How does a nanobody grip a surface that mixes charged and greasy side chains? This site, on a pyridoxamine 5'-phosphate oxidase N-terminal domain-containing protein from Pseudonocardiaceae, spreads arginines and hydrophobic groups across strands bordered by acid-rich loops. Covering those charges costs them water, so they need suitable partners.

Target: MTANSGPAPRTLTDDELVELLGKQRFGVLATVKRSGHPHLSTVLYQWDAKERVIRVSTTADRLKARQIRANPRVALHVSGPDVWSFAAVEGDAELVETTDGPDLAPDRRLTITFPATRLYGTALDVGPQAGG

Starting nanobody: QVKLEESGGGSVQAGGSLRLSCAASGHTYSIDATGWFRQVPGKEREGVARIYLIDGDTWYADSVRDRFTISQDNAKNTVYLQMNSLKLEDTAIYYCTLRLYGRYGGKPSKYVWGQGTQVTVSS

Modelled complex:
Amino acid sequence: MTANSGPAPRTLTDDELVELLGKQRFGVLATVKRSGHPHLSTVLYQWDAKERVIRVSTTADRLKARQIRANPRVALHVSGPDVWSFAAVEGDAELVETTDGPDLAPDRRLTITFPATRLYGTALDVGPQAGG
Amino acid sequence: QVKLEESGGGSVQAGGSLRLSCAASGHTYSIDATGWFRQVPGKEREGVARIYLIDGDTWYADSVRDRFTISQDNAKNTVYLQMNSLKLEDTAIYYCTLRLYGRYGGKPSKYVWGQGTQVTVSS
């Protein structure tokens, strides 16, 4: 039936984007290589909704650190619960080192942190296609 | 104002198990890490276990490795310490703590401590 054209993309509101970011744990981080091409990697992240900041765990990945020191422009893509929705966050990253909390552990920890200078995304409002 | 409610302490015979819980409420958000410390009266506090909330990375003191397990339930803002194969030297007051992020761009800077819960292991 052509009367029900397939769903069209809908721009997500800020509230919907914030909710999506808060519910997901994995995303794809894009960093910039020396060549100018994007480098993509799967990461765990934390979204701080109050401060509108992304924090990315890095487990001693020196490549991301070098890329960010050379070019701080990054983006994070986070898929929604279905394949048709996503949130994307752009910002300029910094590397934040935590060398002590007075007794939490003797580790050094490096976290990639960037503010959401742009936050956008879309979804397809598919009908009752639950499960799928 | 952040509050921590610790529970699960008590007395147990050597070889037994206890599970400590630490529930956080009233926090302004974005926990970096949670951990457990213990203190024998008259001695300095020592770290027992901690977990980073972003990636679940854990650390354990050598004295408790393979006997204690730290875990989290983000939906309930609760962290747990499962203590198995308890020994007399595990007797201590156990404190839960949170490390919180503050303002944008900053390092985690605020620590909140629980009131402590007594664990007593007897032979």

Structures and binding outcomes here are all computed, with no experimental measurements behind them. Numbering is sequential along each chain, and edited residues always belong to the binder.

## Design 1

CDR2's Ile54 rests against target Tyr45, Gln46 and Arg55, while CDR3's Lys107 grazes target Val96 and Glu97. How does Ile54Pro/Lys107His fare?

Result: It ranks far worse, with no reliable placement on the target. Proline may distort the loop.

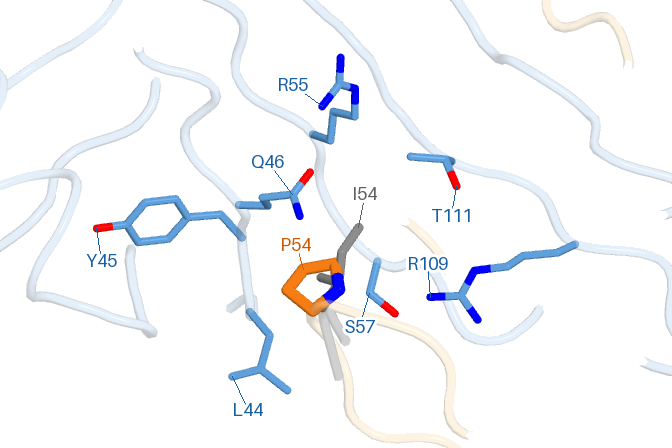
Ile54Pro near target Tyr45, Gln46 and Arg55, overlaid on the earlier pose, with the old side chain gray, the new orange and the target blue. Only one of the repeated predictions is pictured each time, with dashes for its possible hydrogen bonds; the text goes by what most predictions agree on, which may be fewer bonds.

## Design 2

CDR2's Tyr52 lies against target Arg109, and CDR3's Thr97 brushes target Leu104. What does Tyr52Leu/Thr97Leu do?

Result: Predicted binding is much weaker, and the pose is uncertain. An aromatic ring may suit arginine's flat, charged end better than leucine does.

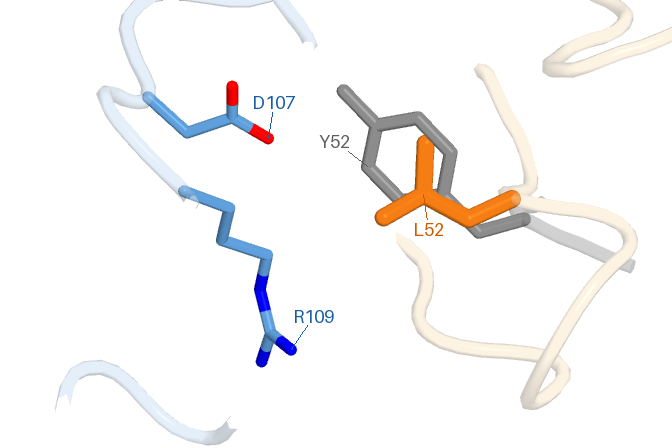
Tyr52Leu beside target Asp107 and Arg109.

## Design 3

Ile54 and CDR3's Tyr101 both touch target Arg55. What follows from Ile54Leu/Tyr101Ile?

Result: The design comes out far behind in the prediction, without a dependable pose. Both positions stay hydrophobic, so shape or aromatic character may matter.

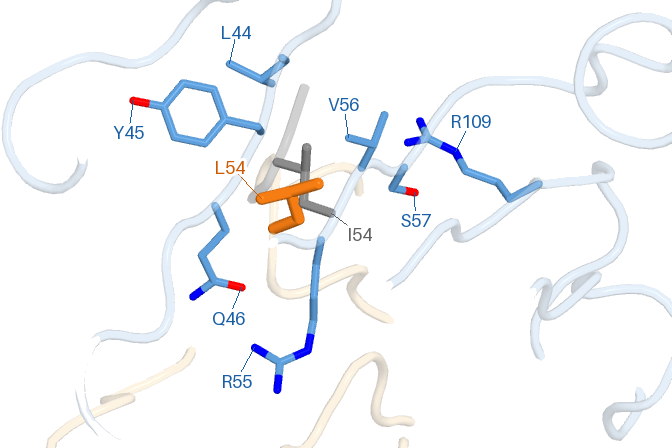
Ile54Leu near target Tyr45, Gln46 and Arg55.

## Design 4

CDR1's Ser30 hydrogen-bonds to target Asp48. CDR2's Asp55 hydrogen-bonds to target Ser57 and forms a salt bridge with target Arg109. How does Ser30Asn/Asp55His rank?

Result: Far worse, with no convincing placement. Histidine cannot supply the negative charge that pairs with the arginine, which may contribute.

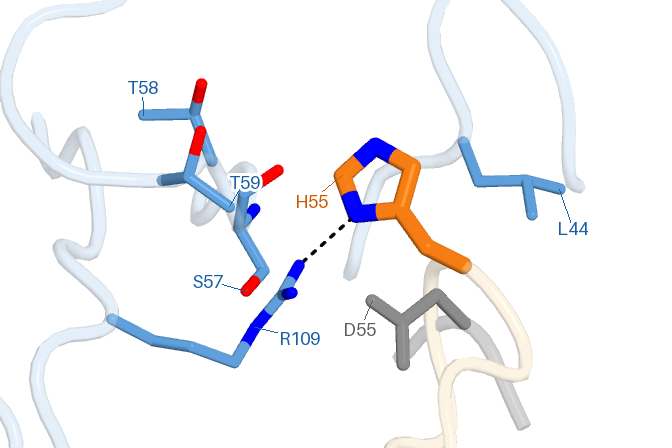
Asp55His near target Ser57 and Arg109.

## Design 5

Asp55 pairs with target Arg109, and CDR3's Tyr111 leans on target Pro102 and Leu104. What is the effect of Asp55Glu/Tyr111Phe?

Result: It is predicted to be strongly deleterious, and the pose is unresolved. Charge and ring both survive, so glutamate's extra length or the missing hydroxyl may be responsible.

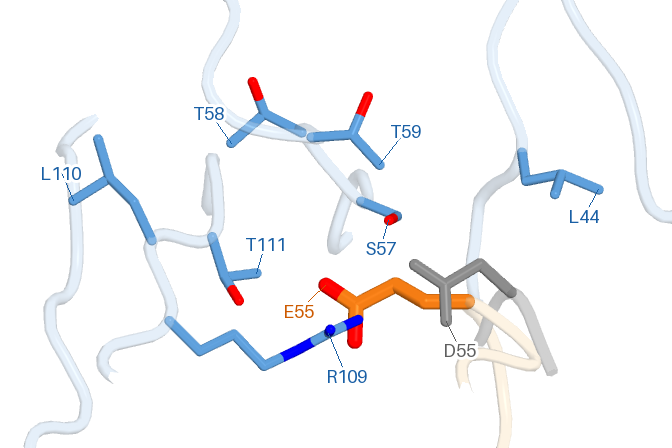
Asp55Glu near target Ser57 and Arg109, overlaid on the earlier pose.

## Design 6

Ser30 bonds to target Asp48, and Tyr101 covers target Arg55. Where does Ser30Asn/Tyr101Gln land?

Result: Far behind in the prediction, with no trustworthy pose. Asn30 now appears in two losing designs, but never alone.

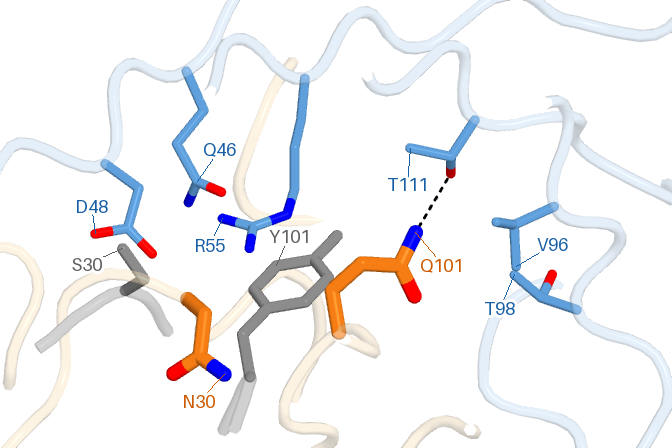
Ser30Asn/Tyr101Gln near target Asp48 and Arg55.

## Design 7

CDR2's Arg50 touches target Leu104 and Ala105 and pairs with target Asp107, while Tyr101 meets target Arg55. How does Arg50Lys/Tyr101Lys compare?

Result: Predicted binding is much weaker, and placement is doubtful. Lys101 would put a positive charge beside an arginine, possibly repelling it.

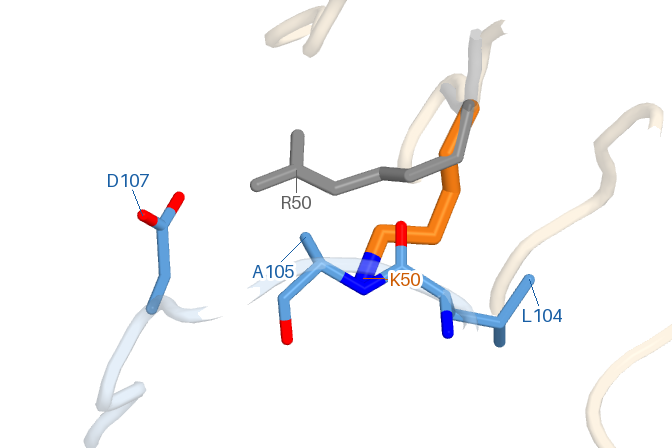
Arg50Lys near target Leu104, Ala105 and Asp107, overlaid on the earlier pose.

## Design 8

Tyr101 contacts target Arg55, and Tyr111 contacts target Pro102 and Leu104. What happens with Tyr101Ser/Tyr111Gln?

Result: It ranks far worse and finds no dependable pose. Smaller polar groups probably cannot replace the rings' broad surfaces.

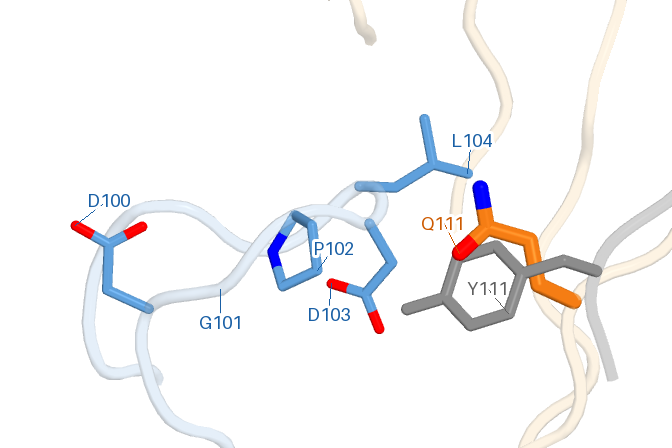
Tyr111Gln near target Pro102 and Leu104.

## Design 9

Ile54 sits against target Tyr45, Gln46 and Arg55, and CDR2's Trp59 against target Ala105 and Pro106. What does Ile54Glu/Trp59Met bring?

Result: The pair is predicted to be strongly deleterious, leaving placement uncertain. Burying glutamate may be costly even beside an arginine.

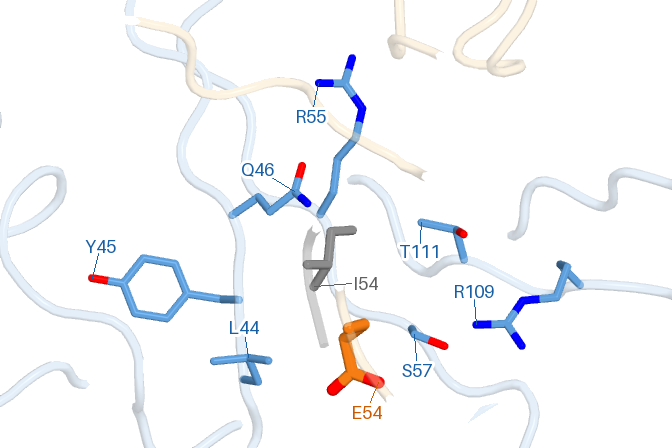
Ile54Glu near target Tyr45, Gln46 and Arg55.

## Design 10

In CDR3, Pro108 skims target Thr98, and Tyr111 rests on target Pro102 and Leu104. How does Pro108His/Tyr111His do?

Result: It falls far behind in the prediction, with no reliable pose. Lost loop rigidity or a more polar ring could explain this. The starting nanobody remains the best design so far.

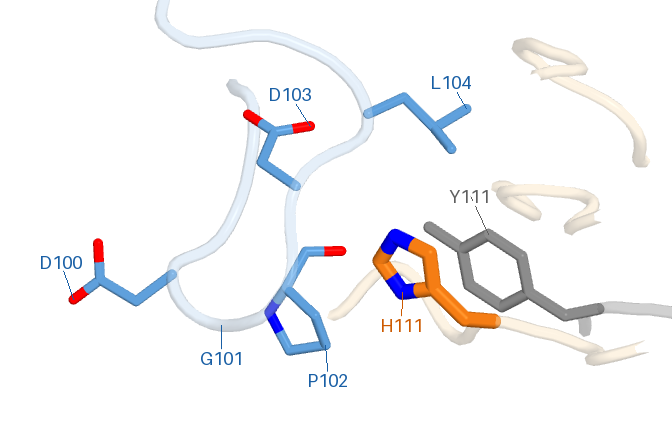
Tyr111His near target Pro102 and Leu104.

## Design 11

Trp59 touches target Ala105 and Pro106, while CDR3's Gly102 lightly meets target Glu51. What comes of Trp59Arg/Gly102Lys?

Result: Predicted binding is stronger, making this the best design so far. Arg59 forms a salt bridge with target Asp107, though it also approaches the like-charged target Arg109. Lys102 has no steady partner, and binder Tyr104 loses its backbone hydrogen bond to target Glu51. Added positive charge plausibly suits the acidic loops, but neither edit is isolated.

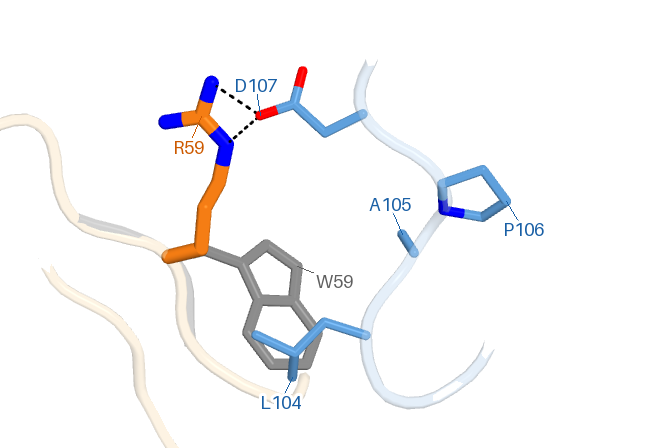
Trp59Arg near target Ala105, Pro106 and Asp107.

## Design 12

Tyr101 lies on target Arg55, and CDR3's Tyr104 on target Val53, Thr113 and Pro115. How does Tyr101Asp/Tyr104Asp rank?

Result: Far worse than Design 11, with no credible pose. Aspartates probably cover these surfaces poorly and may be repelled by nearby target glutamates.

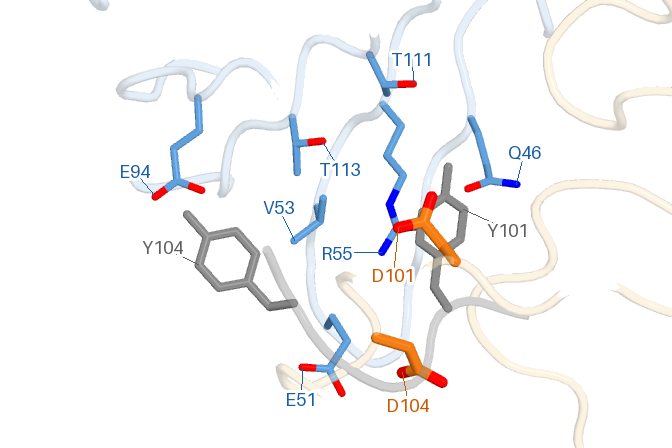
Tyr101Asp/Tyr104Asp near target Val53, Arg55 and Thr113, overlaid on the earlier pose.

## Design 13

In CDR1, Tyr29 just reaches target Lys50, and Ala33 has no consistent partner. What does Tyr29Ser/Ala33Ser do?

Result: It comes out ahead in the prediction and becomes the best design so far. Neither serine holds a steady contact. Binder Tyr104 regains its bond to target Glu51, and binder Arg59 trades its Asp107 salt bridge for a hydrogen bond to target Arg108's backbone. The contacts offer no clear explanation.

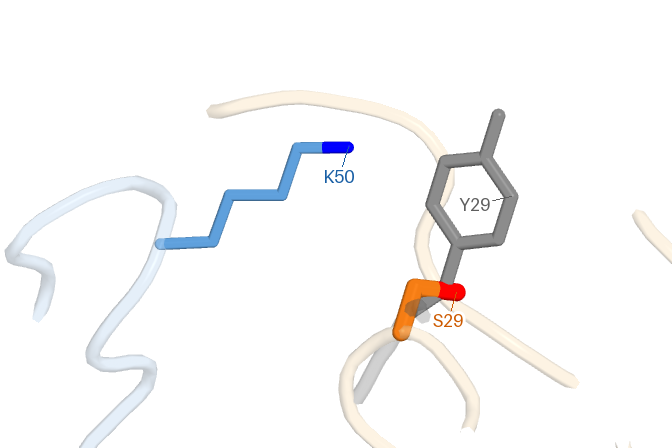
Tyr29Ser beside target Lys50.

## Design 14

Tyr52 now hydrogen-bonds to target Asp100 and touches target Arg109. Arg59 pairs with that aspartate and bonds to the target backbone at Pro106 and Arg108. How does Tyr52Ile/Arg59Ile fare?

Result: Predicted binding is much weaker, so Design 13 stays. Ile52 still touches target Arg109, and Ile59 contacts only target Leu104. Neither side chain can hydrogen-bond, and new binder contacts with target Asp103 apparently fail to compensate.

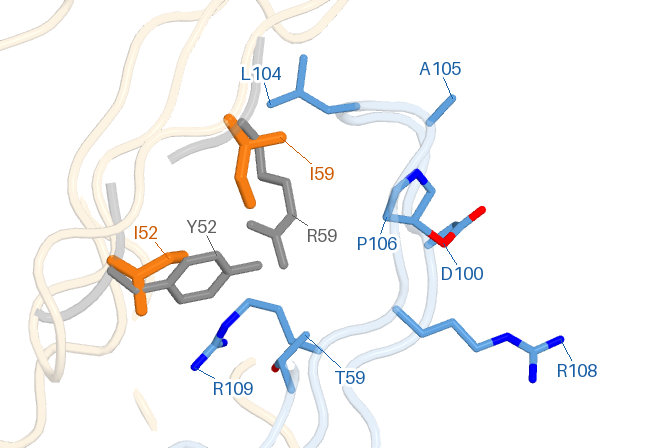
Tyr52Ile/Arg59Ile near target Asp100, Leu104 and Arg109.

## Design 15

CDR2's Leu53 brushes target Arg25 and Gln46, and Tyr101 rests on target Arg55. What is the effect of Leu53Ala/Tyr101Phe?

Result: It is predicted to be beneficial, and both edits carry forward. Ala53 has no steady contact, while Phe101 touches target Thr111 as well as Arg55, perhaps fitting more closely without the hydroxyl. Binder His27 gains contacts with target Asp48 and Lys50, although binder Ser30, Ile31 and Asp55 lose hydrogen bonds. Either edit could drive the gain.

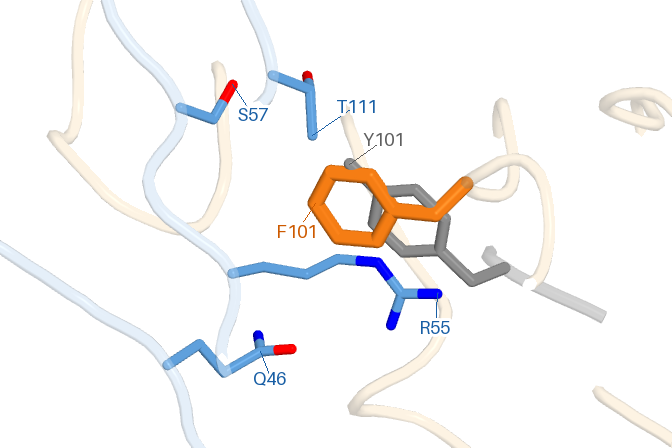
Tyr101Phe near target Arg55 and Thr111.

## Design 16

Arg59 now pairs with target Asp100 and Asp107, and Phe101 touches target Arg55 and Thr111. Where does Arg59Pro/Phe101Tyr land?

Result: It ranks far worse than Design 15. Pro59 only grazes target Asp100, Tyr101 loses target Thr111, and binder His27 lets go. Since earlier leading designs carried Tyr101, proline and the lost salt bridges seem the likelier cause.

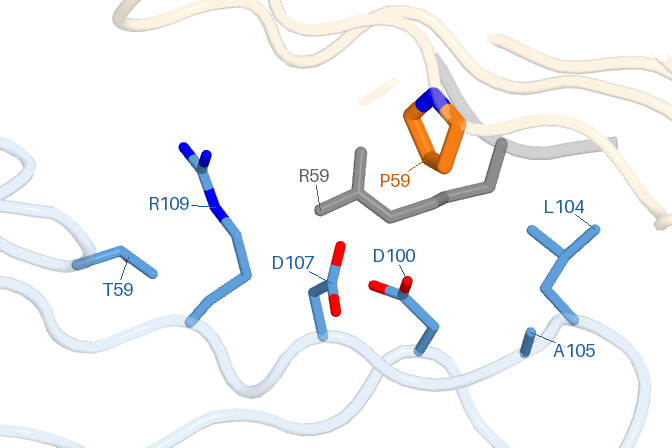
Arg59Pro near target Asp100, Asp107 and Arg109.

## Design 17

CDR1's Asp32 skims target Ser57, and CDR3's Arg99 skims target Thr98. What follows from Asp32Lys/Arg99Ser?

Result: The design comes out far behind in the prediction and is dropped. Lys32 forms a salt bridge with target Asp100, and Ser99 hydrogen-bonds to it. However, binder Phe101 loses target Thr111 and binder Lys102 loses a salt bridge to target Glu94, suggesting that CDR3 is displaced.

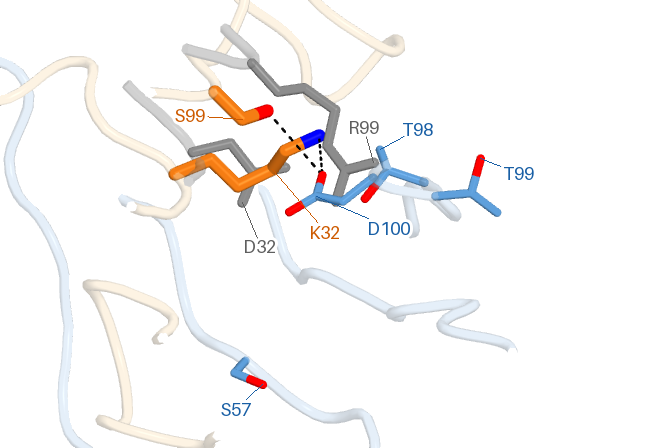
Asp32Lys/Arg99Ser near target Ser57, Thr98 and Asp100.

## What the target wants

Design 15, carrying Tyr29Ser/Ala33Ser/Leu53Ala/Trp59Arg/Tyr101Phe/Gly102Lys, is the best overall. It ranks far better than the start, with a confidently predicted interface.

Final nanobody: QVKLEESGGGSVQAGGSLRLSCAASGHTSSIDSTGWFRQVPGKEREGVARIYAIDGDTRYADSVRDRFTISQDNAKNTVYLQMNSLKLEDTAIYYCTLRLFKRYGGKPSKYVWGQGTQVTVSS

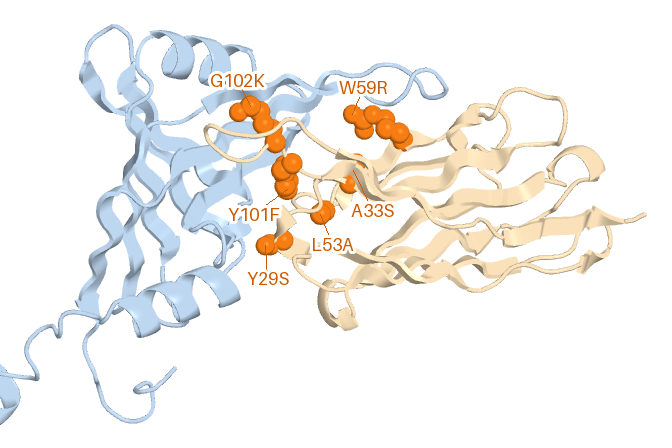
The final complex, with the target pale blue, the binder pale orange and side chains that differ from the start as orange spheres.

Over the strands, the predictions favor hydrophobic and aromatic binder residues: Ile54 against target Leu44, Tyr45, Gln46 and Arg55, Phe101 against target Arg55 and Thr111, and Tyr104 against target Thr113, Phe114 and Pro115.

Around these, they favor matched charges and hydrogen bonds. Binder Arg59 pairs with target Asp100 and Asp107, binder Lys102 with target Glu94, and binder Asp55 and Asp57 with target Arg109. Binder Tyr52 lies against that arginine and bonds to target Asp100, while binder His27 and Ser29 bond to target Asp48.

The predictions disfavor replacing binder Ile54 or Asp55, removing the rings at binder positions 52, 101 and 104, swapping Arg59 for a nonpolar residue, and gaining a salt bridge at the expense of established CDR3 contacts. Because every edit came paired with another, each preference remains an inference.